The target was a glycosyltransferase from Cyanobacteriota.

Target sequence: MAKLTVSTSFSSAYRLAVLVPCRNEALTITQVVTDFRQQLPNAAIYVYDNCSTDDTATVAQQAGAIVRYEKQPGKGNVIRRMFADIEADIYILVDGDNTYEAEAVGRLIDRLINEQLDMVVGAGDRRLRTRRPTVLATAVVTNY

Starting minibinder sequence: MERKKSEKKEGNYIYKSIKVYQNGKVVFRFLNSYPDIDSEKLKRNVKKILELVEEQLEKYKKEDFTKEVLRRFLIDLAVDLLEKVPNIVVIMR

Modelled complex:
Amino acid sequence: MAKLTVSTSFSSAYRLAVLVPCRNEALTITQVVTDFRQQLPNAAIYVYDNCSTDDTATVAQQAGAIVRYEKQPGKGNVIRRMFADIEADIYILVDGDNTYEAEAVGRLIDRLINEQLDMVVGAGDRRLRTRRPTVLATAVVTNY
Amino acid sequence: MERKKSEKKEGNYIYKSIKVYQNGKVVFRFLNSYPDIDSEKLKRNVKKILELVEEQLEKYKKEDFTKEVLRRFLIDLAVDLLEKVPNIVVIMR
């Protein structure tokens, strides 16, 4: 509780958008939306339905997401559509298949802001129940 | 010649972070947080992330990173990452 998660250092200062490309994720999307809402209560959560044949869009809307659609199949088409449609200060992109645990997202956002980064990529493994995030390589500085 | 620029602050960081400076330089920062992780899947995913970043940087090596070019680069990279690497989140400005 002390972390207050999202709290406080960025939640009111930045427009946060959670962007979730989805195709046939009716079984998982509720948990994804719920978990990211809990971690980022002030973020707008957008689910983009990409030609689903199940109830993905309906279930996502019922979970409280802002649902939109991309008719051209393909995750790349969806992601480009999201950036054309949505203006925010910080974008958080995650799949709707519930494979990444939302609990780490606040630390990632903090790092992006405090180190003035353009992008942070978090990698996880759901089978690691204690959720110890791990990075296996030494930082490489590339100058241009 | 390789450098060991990452000795500091390796604790709880699992992330590959990217910073592009206004003068067109791109800096990766990567810190190892746990030496005992034995998930082969996570190791493969981290390796793939690094490969995709390097590929995108090569594609943009002749570009001057204006604000518009940076946005295009980051979106292109985000697309590659989310299409090709499972179990990730991408956060960007």

All structures and outcomes here were predicted by computer, and none was measured in an experiment.

The first variant put lysine in place of the binder's Val46, tryptophan in place of Leu50 and phenylalanine in place of Tyr60, all in helix 1. Val46 had grazed target Ala123 and Leu136, while the other two made no lasting contact. The predicted outcome for engagement of the target was an improvement, and this variant became the parent. The binder shifted and Lys46 lay against target Leu136, but Trp50 and Phe60 stayed off the target. No single mutation could be credited.

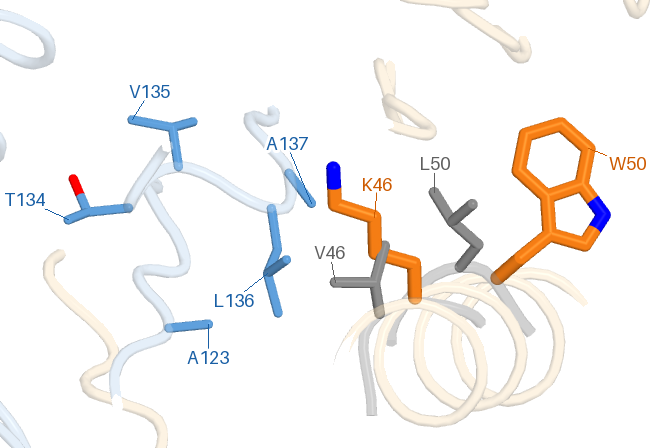
Lys46 and Trp50 replace Val46 and Leu50 near target Ala123 and Leu136, with old side chains gray, new ones orange and target residues blue. Here and below, any dashes link polar atoms that lie close in one sampled model; the description keeps to bonds found in a majority of the models.

Next came proline in place of Val27, a residue of binder strand 3 that lightly touched target Tyr144. The model suggested that this would render the binder less potent than the parent. Although Pro27 gained a backbone hydrogen bond to target Asn143, proline is rigid and lacks an amide hydrogen, so it may have suited the strand poorly.

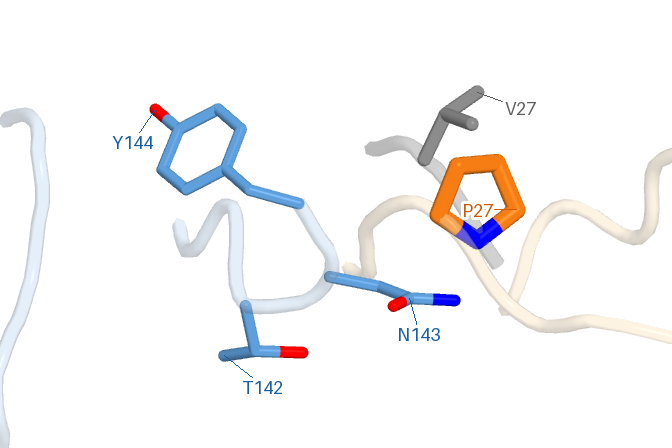
Proline in place of Val27, with target Thr142, Asn143 and Tyr144.

Tyrosine in place of Phe28, serine in place of Phe30 and tryptophan in place of Leu74 were tried together. Phe28 had brushed target residues 140 to 142, Phe30 had no stable contact, and Leu74 in helix 2 rested on target Met119. This combination greatly weakened predicted affinity. Tyr28 and Trp74 both reached target Val140, and Trp74 also met Asp118, Met119 and Ala139. These added contacts did not explain the loss.

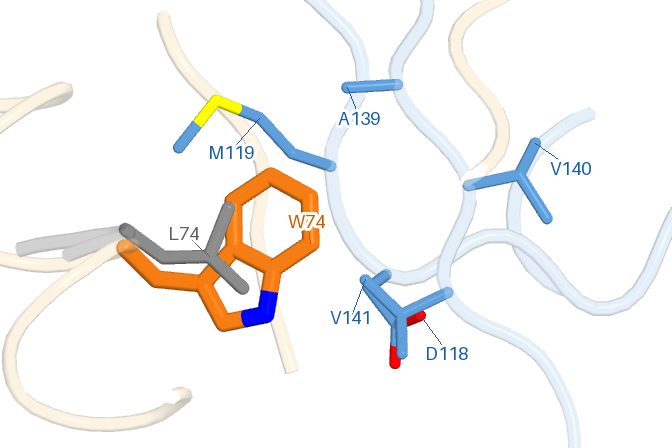
Tryptophan in place of Leu74, with target Asp118, Met119, Ala139 and Val140.

Alanine was then put in place of Ser33, a strand 3 residue that only skimmed target Leu136. The computed outcome was an improvement, and the mutation was carried into the parent. Ala33 formed backbone hydrogen bonds with target Val121 and Ala123. Removing the hydroxyl may have helped strand 3 settle alongside this largely nonpolar target strand.

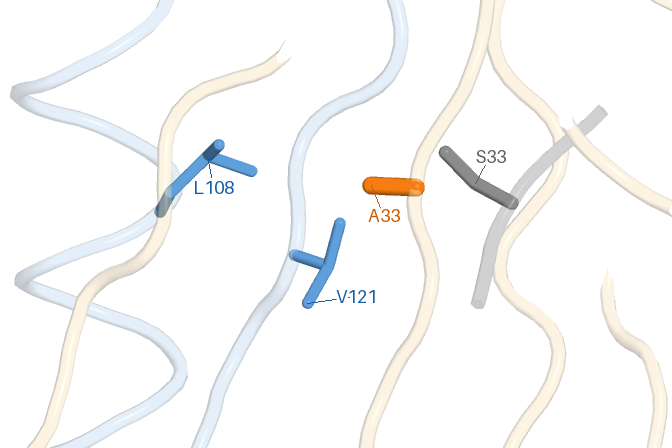
Alanine in place of Ser33 near target Leu108 and Val121, with the old binder overlaid on the new pose.

Another variant carried lysine in place of Tyr13, aspartate in place of Ile37 and arginine in place of Met92. Tyr13 had grazed target Ala104, Ile37 lay against target Asp125, and Met92 in strand 4 nestled among target Phe83, Leu93 and Met119. The changes were predicted to leave the binder less potent than the parent. The binder moved, Lys13 and Asp37 held no contact, and Arg92 turned to target Leu112 and Asp118. A charge probably suited the oily site of Met92 badly, though repulsion between Asp37 and target Asp125 could also have contributed.

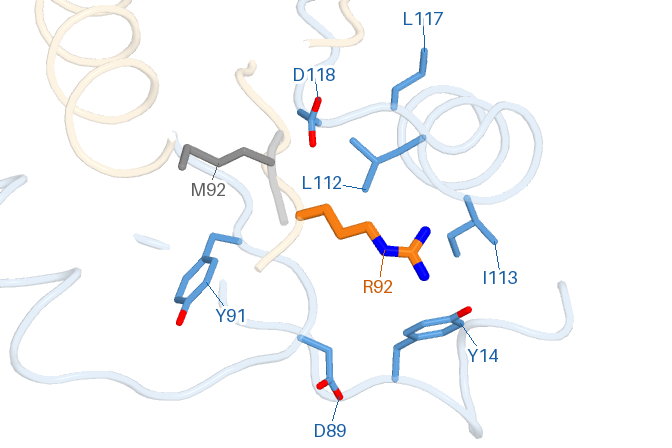
Arginine in place of Met92, with target Tyr91, Leu112 and Asp118.

Phenylalanine in place of Leu31 altered a residue that touched target Arg111, Leu117 and Val120 and paired through its backbone with Met119 and Val121. Modelled affinity stayed about as it was, so the parent was retained. Phe31 preserved all those contacts and added target Glu115, suggesting room for either hydrophobic side chain.

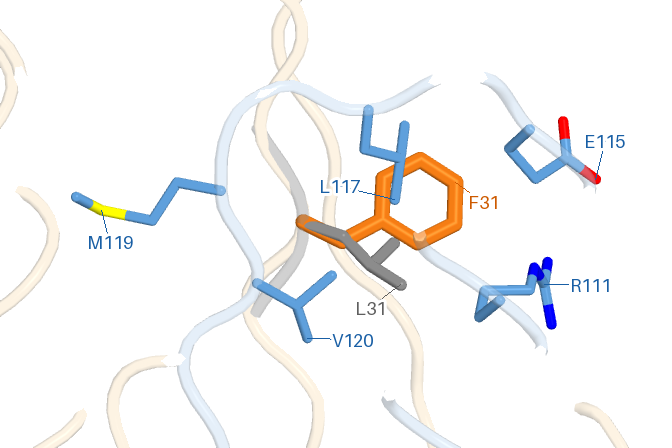
Phenylalanine in place of Leu31, with target Arg111, Glu115, Leu117 and Val120.

Glutamate was tried in place of Tyr15, which leaned on target Arg111 from strand 2. The predicted outcome was essentially no change. Glu15 formed salt bridges with target Arg107 and Arg111, but surface ion pairs compete with water and may have been worth no more than the ring they replaced.

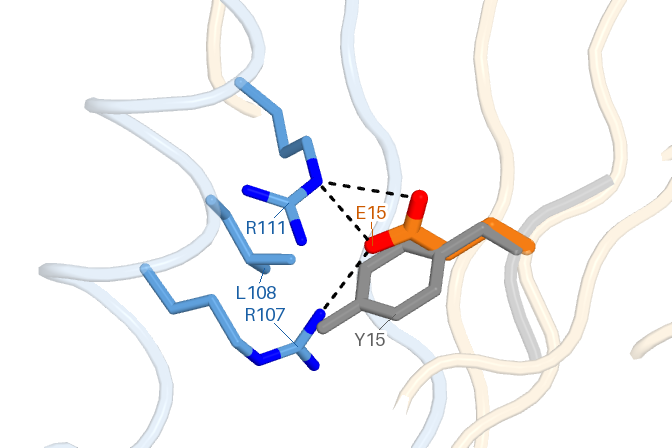
Glutamate in place of Tyr15, with target Arg107, Leu108 and Arg111.

The next variant combined methionine in place of Tyr15, isoleucine in place of Phe30 and phenylalanine in place of Leu31. In the parent, Tyr15 touched target Arg111, Phe30 covered target Met119 and Val121, and Leu31 paired with that same strand. The set was expected to make the binder far less potent. The pose changed, leaving Ile30 and Phe31 by target residues 139 to 141 and Met15 scarcely on Arg111. Because Phe31 alone was tolerated and Tyr15 had proved replaceable, losing Phe30 was the likeliest cause, though it was not isolated.

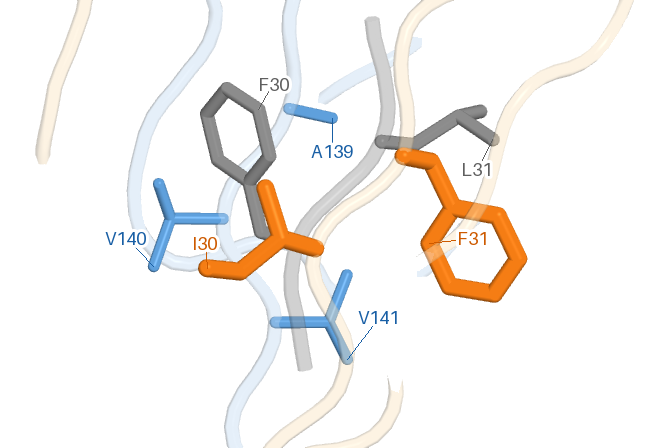
Isoleucine in place of Phe30 and phenylalanine in place of Leu31 near target Ala139, Val140 and Val141, with the old binder overlaid on the new pose.

Arginine in place of Leu70 changed a helix 2 residue in faint contact with target Asp118. It left computed affinity roughly as it was. Arg70 made a salt bridge to that aspartate, and once again a new ion pair brought no clear benefit.

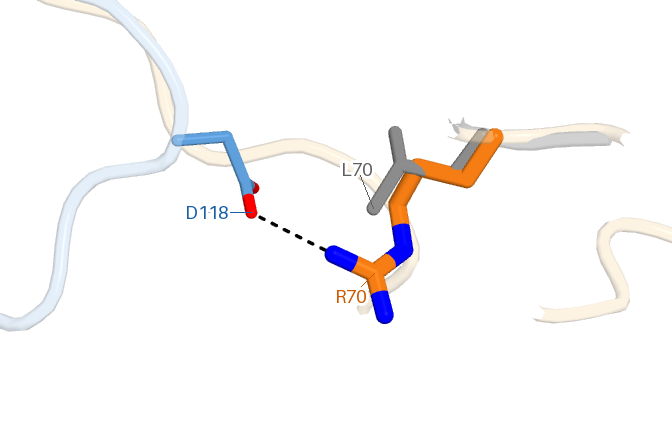
Arginine in place of Leu70, with target Asp118.

Aspartate in place of Tyr15, glutamine in place of Ala33 and glutamine in place of Arg71 followed. The old residues had, respectively, touched target Arg111, paired with target Val121 and Ala123, and hydrogen-bonded to the backbone of target Phe83. The modelled outcome for engagement was no appreciable change. Asp15 formed a salt bridge with Arg111, and Gln71 lost contact. Gln33 kept both backbone bonds while reaching target Arg107 and Leu108, which suggested that strand pairing mattered more here than a small side chain.

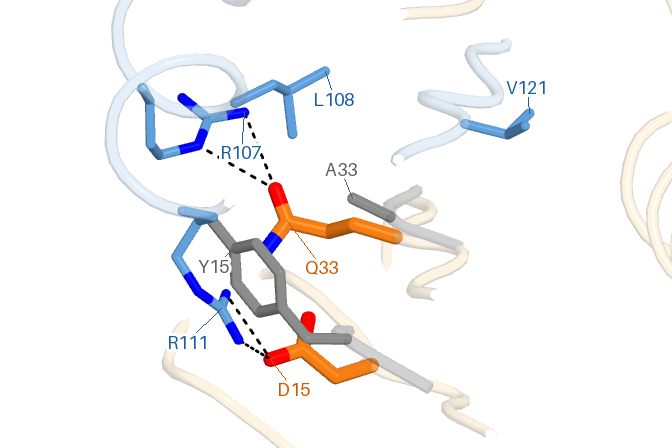
Glutamine in place of Ala33 and aspartate in place of Tyr15, with target Arg107, Leu108, Arg111 and Val121.

Tyrosine was put in place of Arg93, the binder's C-terminal residue, whose backbone bonded to target Asp118. The prediction was a binder about as potent as the parent. Tyr93 exchanged that bond for nonpolar contact with target Ile90, Leu112 and Leu117, apparently an even trade.

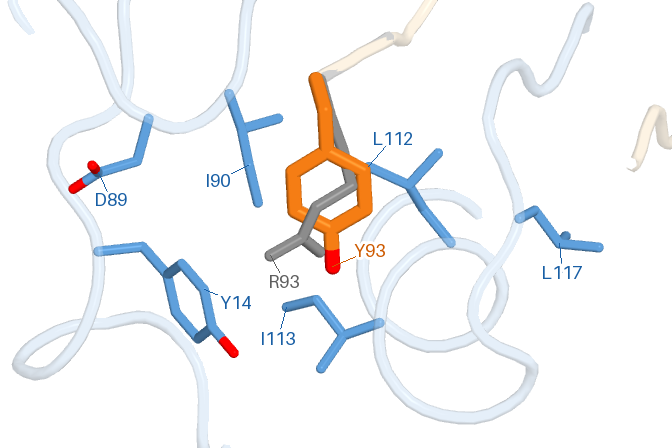
Tyrosine in place of Arg93, with target Ile90, Leu112 and Leu117.

Methionine in place of Leu74 modified the helix 2 contact with target Asp118 and Met119. Predicted affinity remained much the same. Met74 touched the same two residues, as might be expected of a similarly sized hydrophobic side chain.

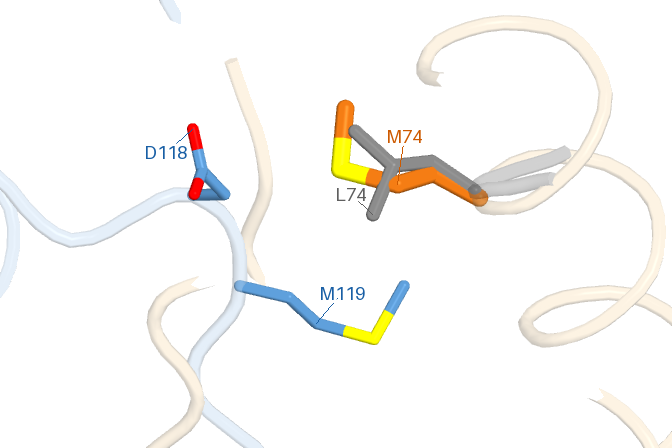
Methionine in place of Leu74, with target Asp118 and Met119.

A further variant had lysine in place of Arg29, glutamine in place of Ala33 and glycine in place of Asn87. Arg29 had touched target Leu117 and made backbone bonds to Asp118 and Met119. Ala33 paired with target Val121 and Ala123, and Asn87 bonded to target Gly124 and lay against Arg126. The computed outcome was a large loss. The binder repositioned and strand 3 lost those pairings, with Lys29 near target Ala139 and Gln33 on Leu136, while Gly87 bonded to target Thr99. Since Gln33 had been accommodated before, suspicion fell on Lys29 or on the flexibility of Gly87.

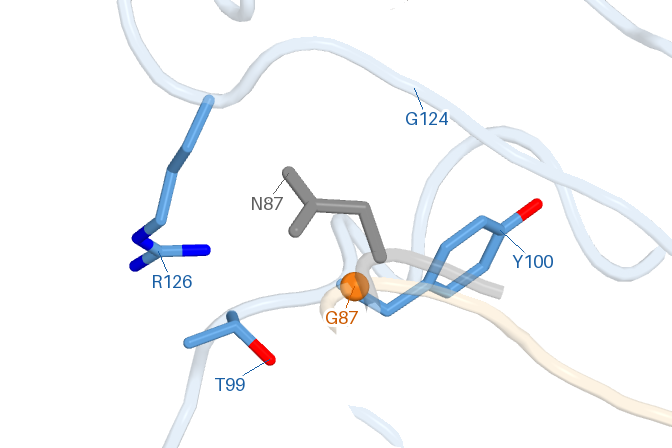
Glycine in place of Asn87, with target Thr99, Tyr100, Gly124 and Arg126.

Valine in place of Tyr34, alanine in place of Arg71 and tryptophan in place of Ile91 came next. Tyr34 had rested on target Ala123, and Arg71 bonded to target Phe83. Ile91 sat among target Ile92, Leu108 and Ile109 and paired with Val120. Together the mutations were predicted to render the binder less potent than the parent. In a shifted pose, Val34 only brushed Ala123, Ala71 lost contact, and Trp91 faced target Phe83, Tyr91 and Met119. Tryptophan may have been too bulky for the isoleucine site, displacing strand 4.

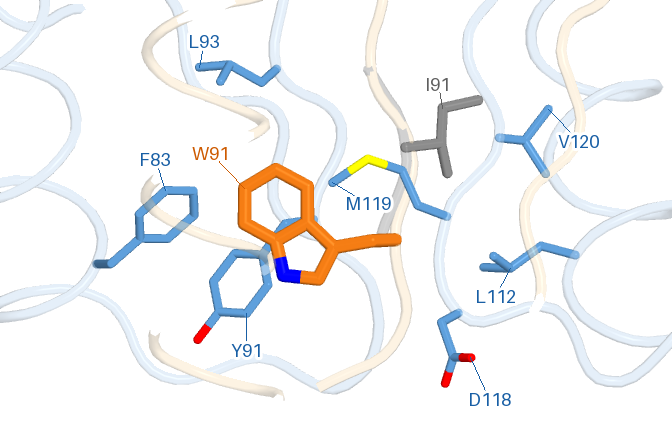
Tryptophan in place of Ile91, with target Phe83, Tyr91, Met119 and Val120.

Phenylalanine in place of Glu10, arginine in place of Leu81 and phenylalanine in place of Val89 were also combined. Glu10 had formed a salt bridge with target Arg111, and Leu81 grazed target Met119 and Val121. Val89 fitted against target Tyr100, Val105 and Gly122. Modelled affinity weakened sharply. The binder moved, Phe10 and Arg81 made no lasting contact, and Phe89 paired with target Leu93 instead of Gly122. Crowding at position 89 or a charge in nonpolar surroundings at 81 could have been responsible.

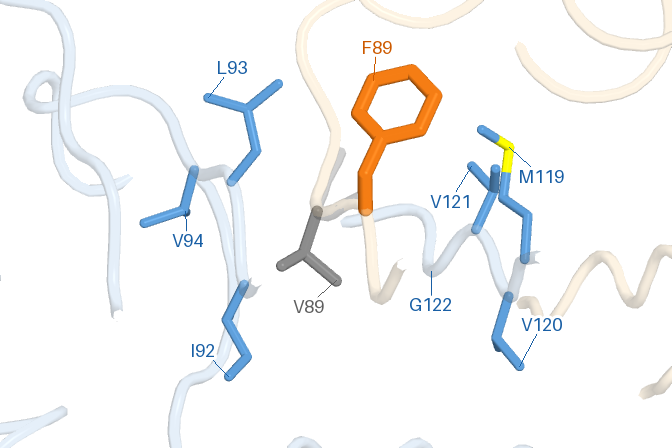
Phenylalanine in place of Val89, with target Leu93, Val121 and Gly122.

Serine in place of Glu83 shortened a helix 2 side chain that hydrogen-bonded to the backbone of target Gly76. The predicted outcome for engagement was no real change. Ser83 only skimmed target Lys75 and Gly76, so that bond seemed dispensable.

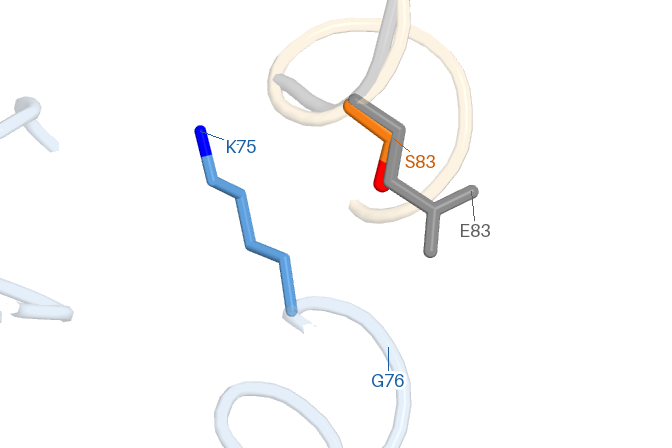
Serine in place of Glu83, with target Lys75 and Gly76.

The best design overall was therefore the parent carrying Ala33, Lys46, Trp50 and Phe60. It was predicted to bind far better than the starting design, and its interface was modelled with confidence.

Final sequence: MERKKSEKKEGNYIYKSIKVYQNGKVVFRFLNAYPDIDSEKLKRNKKKIWELVEEQLEKFKKEDFTKEVLRRFLIDLAVDLLEKVPNIVVIMR

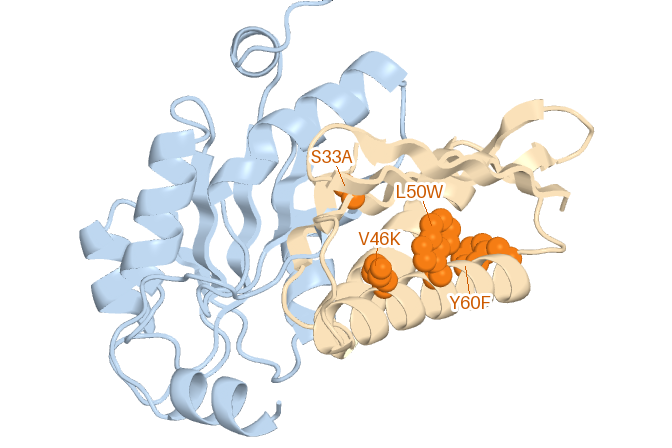
The whole final complex, with the target pale blue, the binder pale orange and the side chains that differ from the start shown as orange spheres.

The predictions favored a binder that paired backbone to backbone with target residues 118 to 124, using its own residues 29 to 33 on strand 3 and 87 to 93 in and around strand 4. Strand 4 also paired with target Tyr91 and Leu93. The preferred side chains were mostly hydrophobic: phenylalanine at binder position 30, leucine or phenylalanine at 31, compact branched residues at 89 and 91, and methionine at 92. Alanine was favored over serine at 33, where glutamine could also fit. Helix 2 added nonpolar contacts, with leucine or methionine at 74 on target Met119, and Val79 and Leu82 on target Ile79.

Binder positions 15, 70, 71, 83 and 93 tolerated substitution, and new salt bridges gave no predicted gain. The predictions disfavored proline at 27 and, less certainly because the mutations came in groups, loss of Phe30, large aromatics at 74, 89 or 91, charges at 81 or 92, and glycine at 87. Above all, they favored keeping both binder strands in register with the target.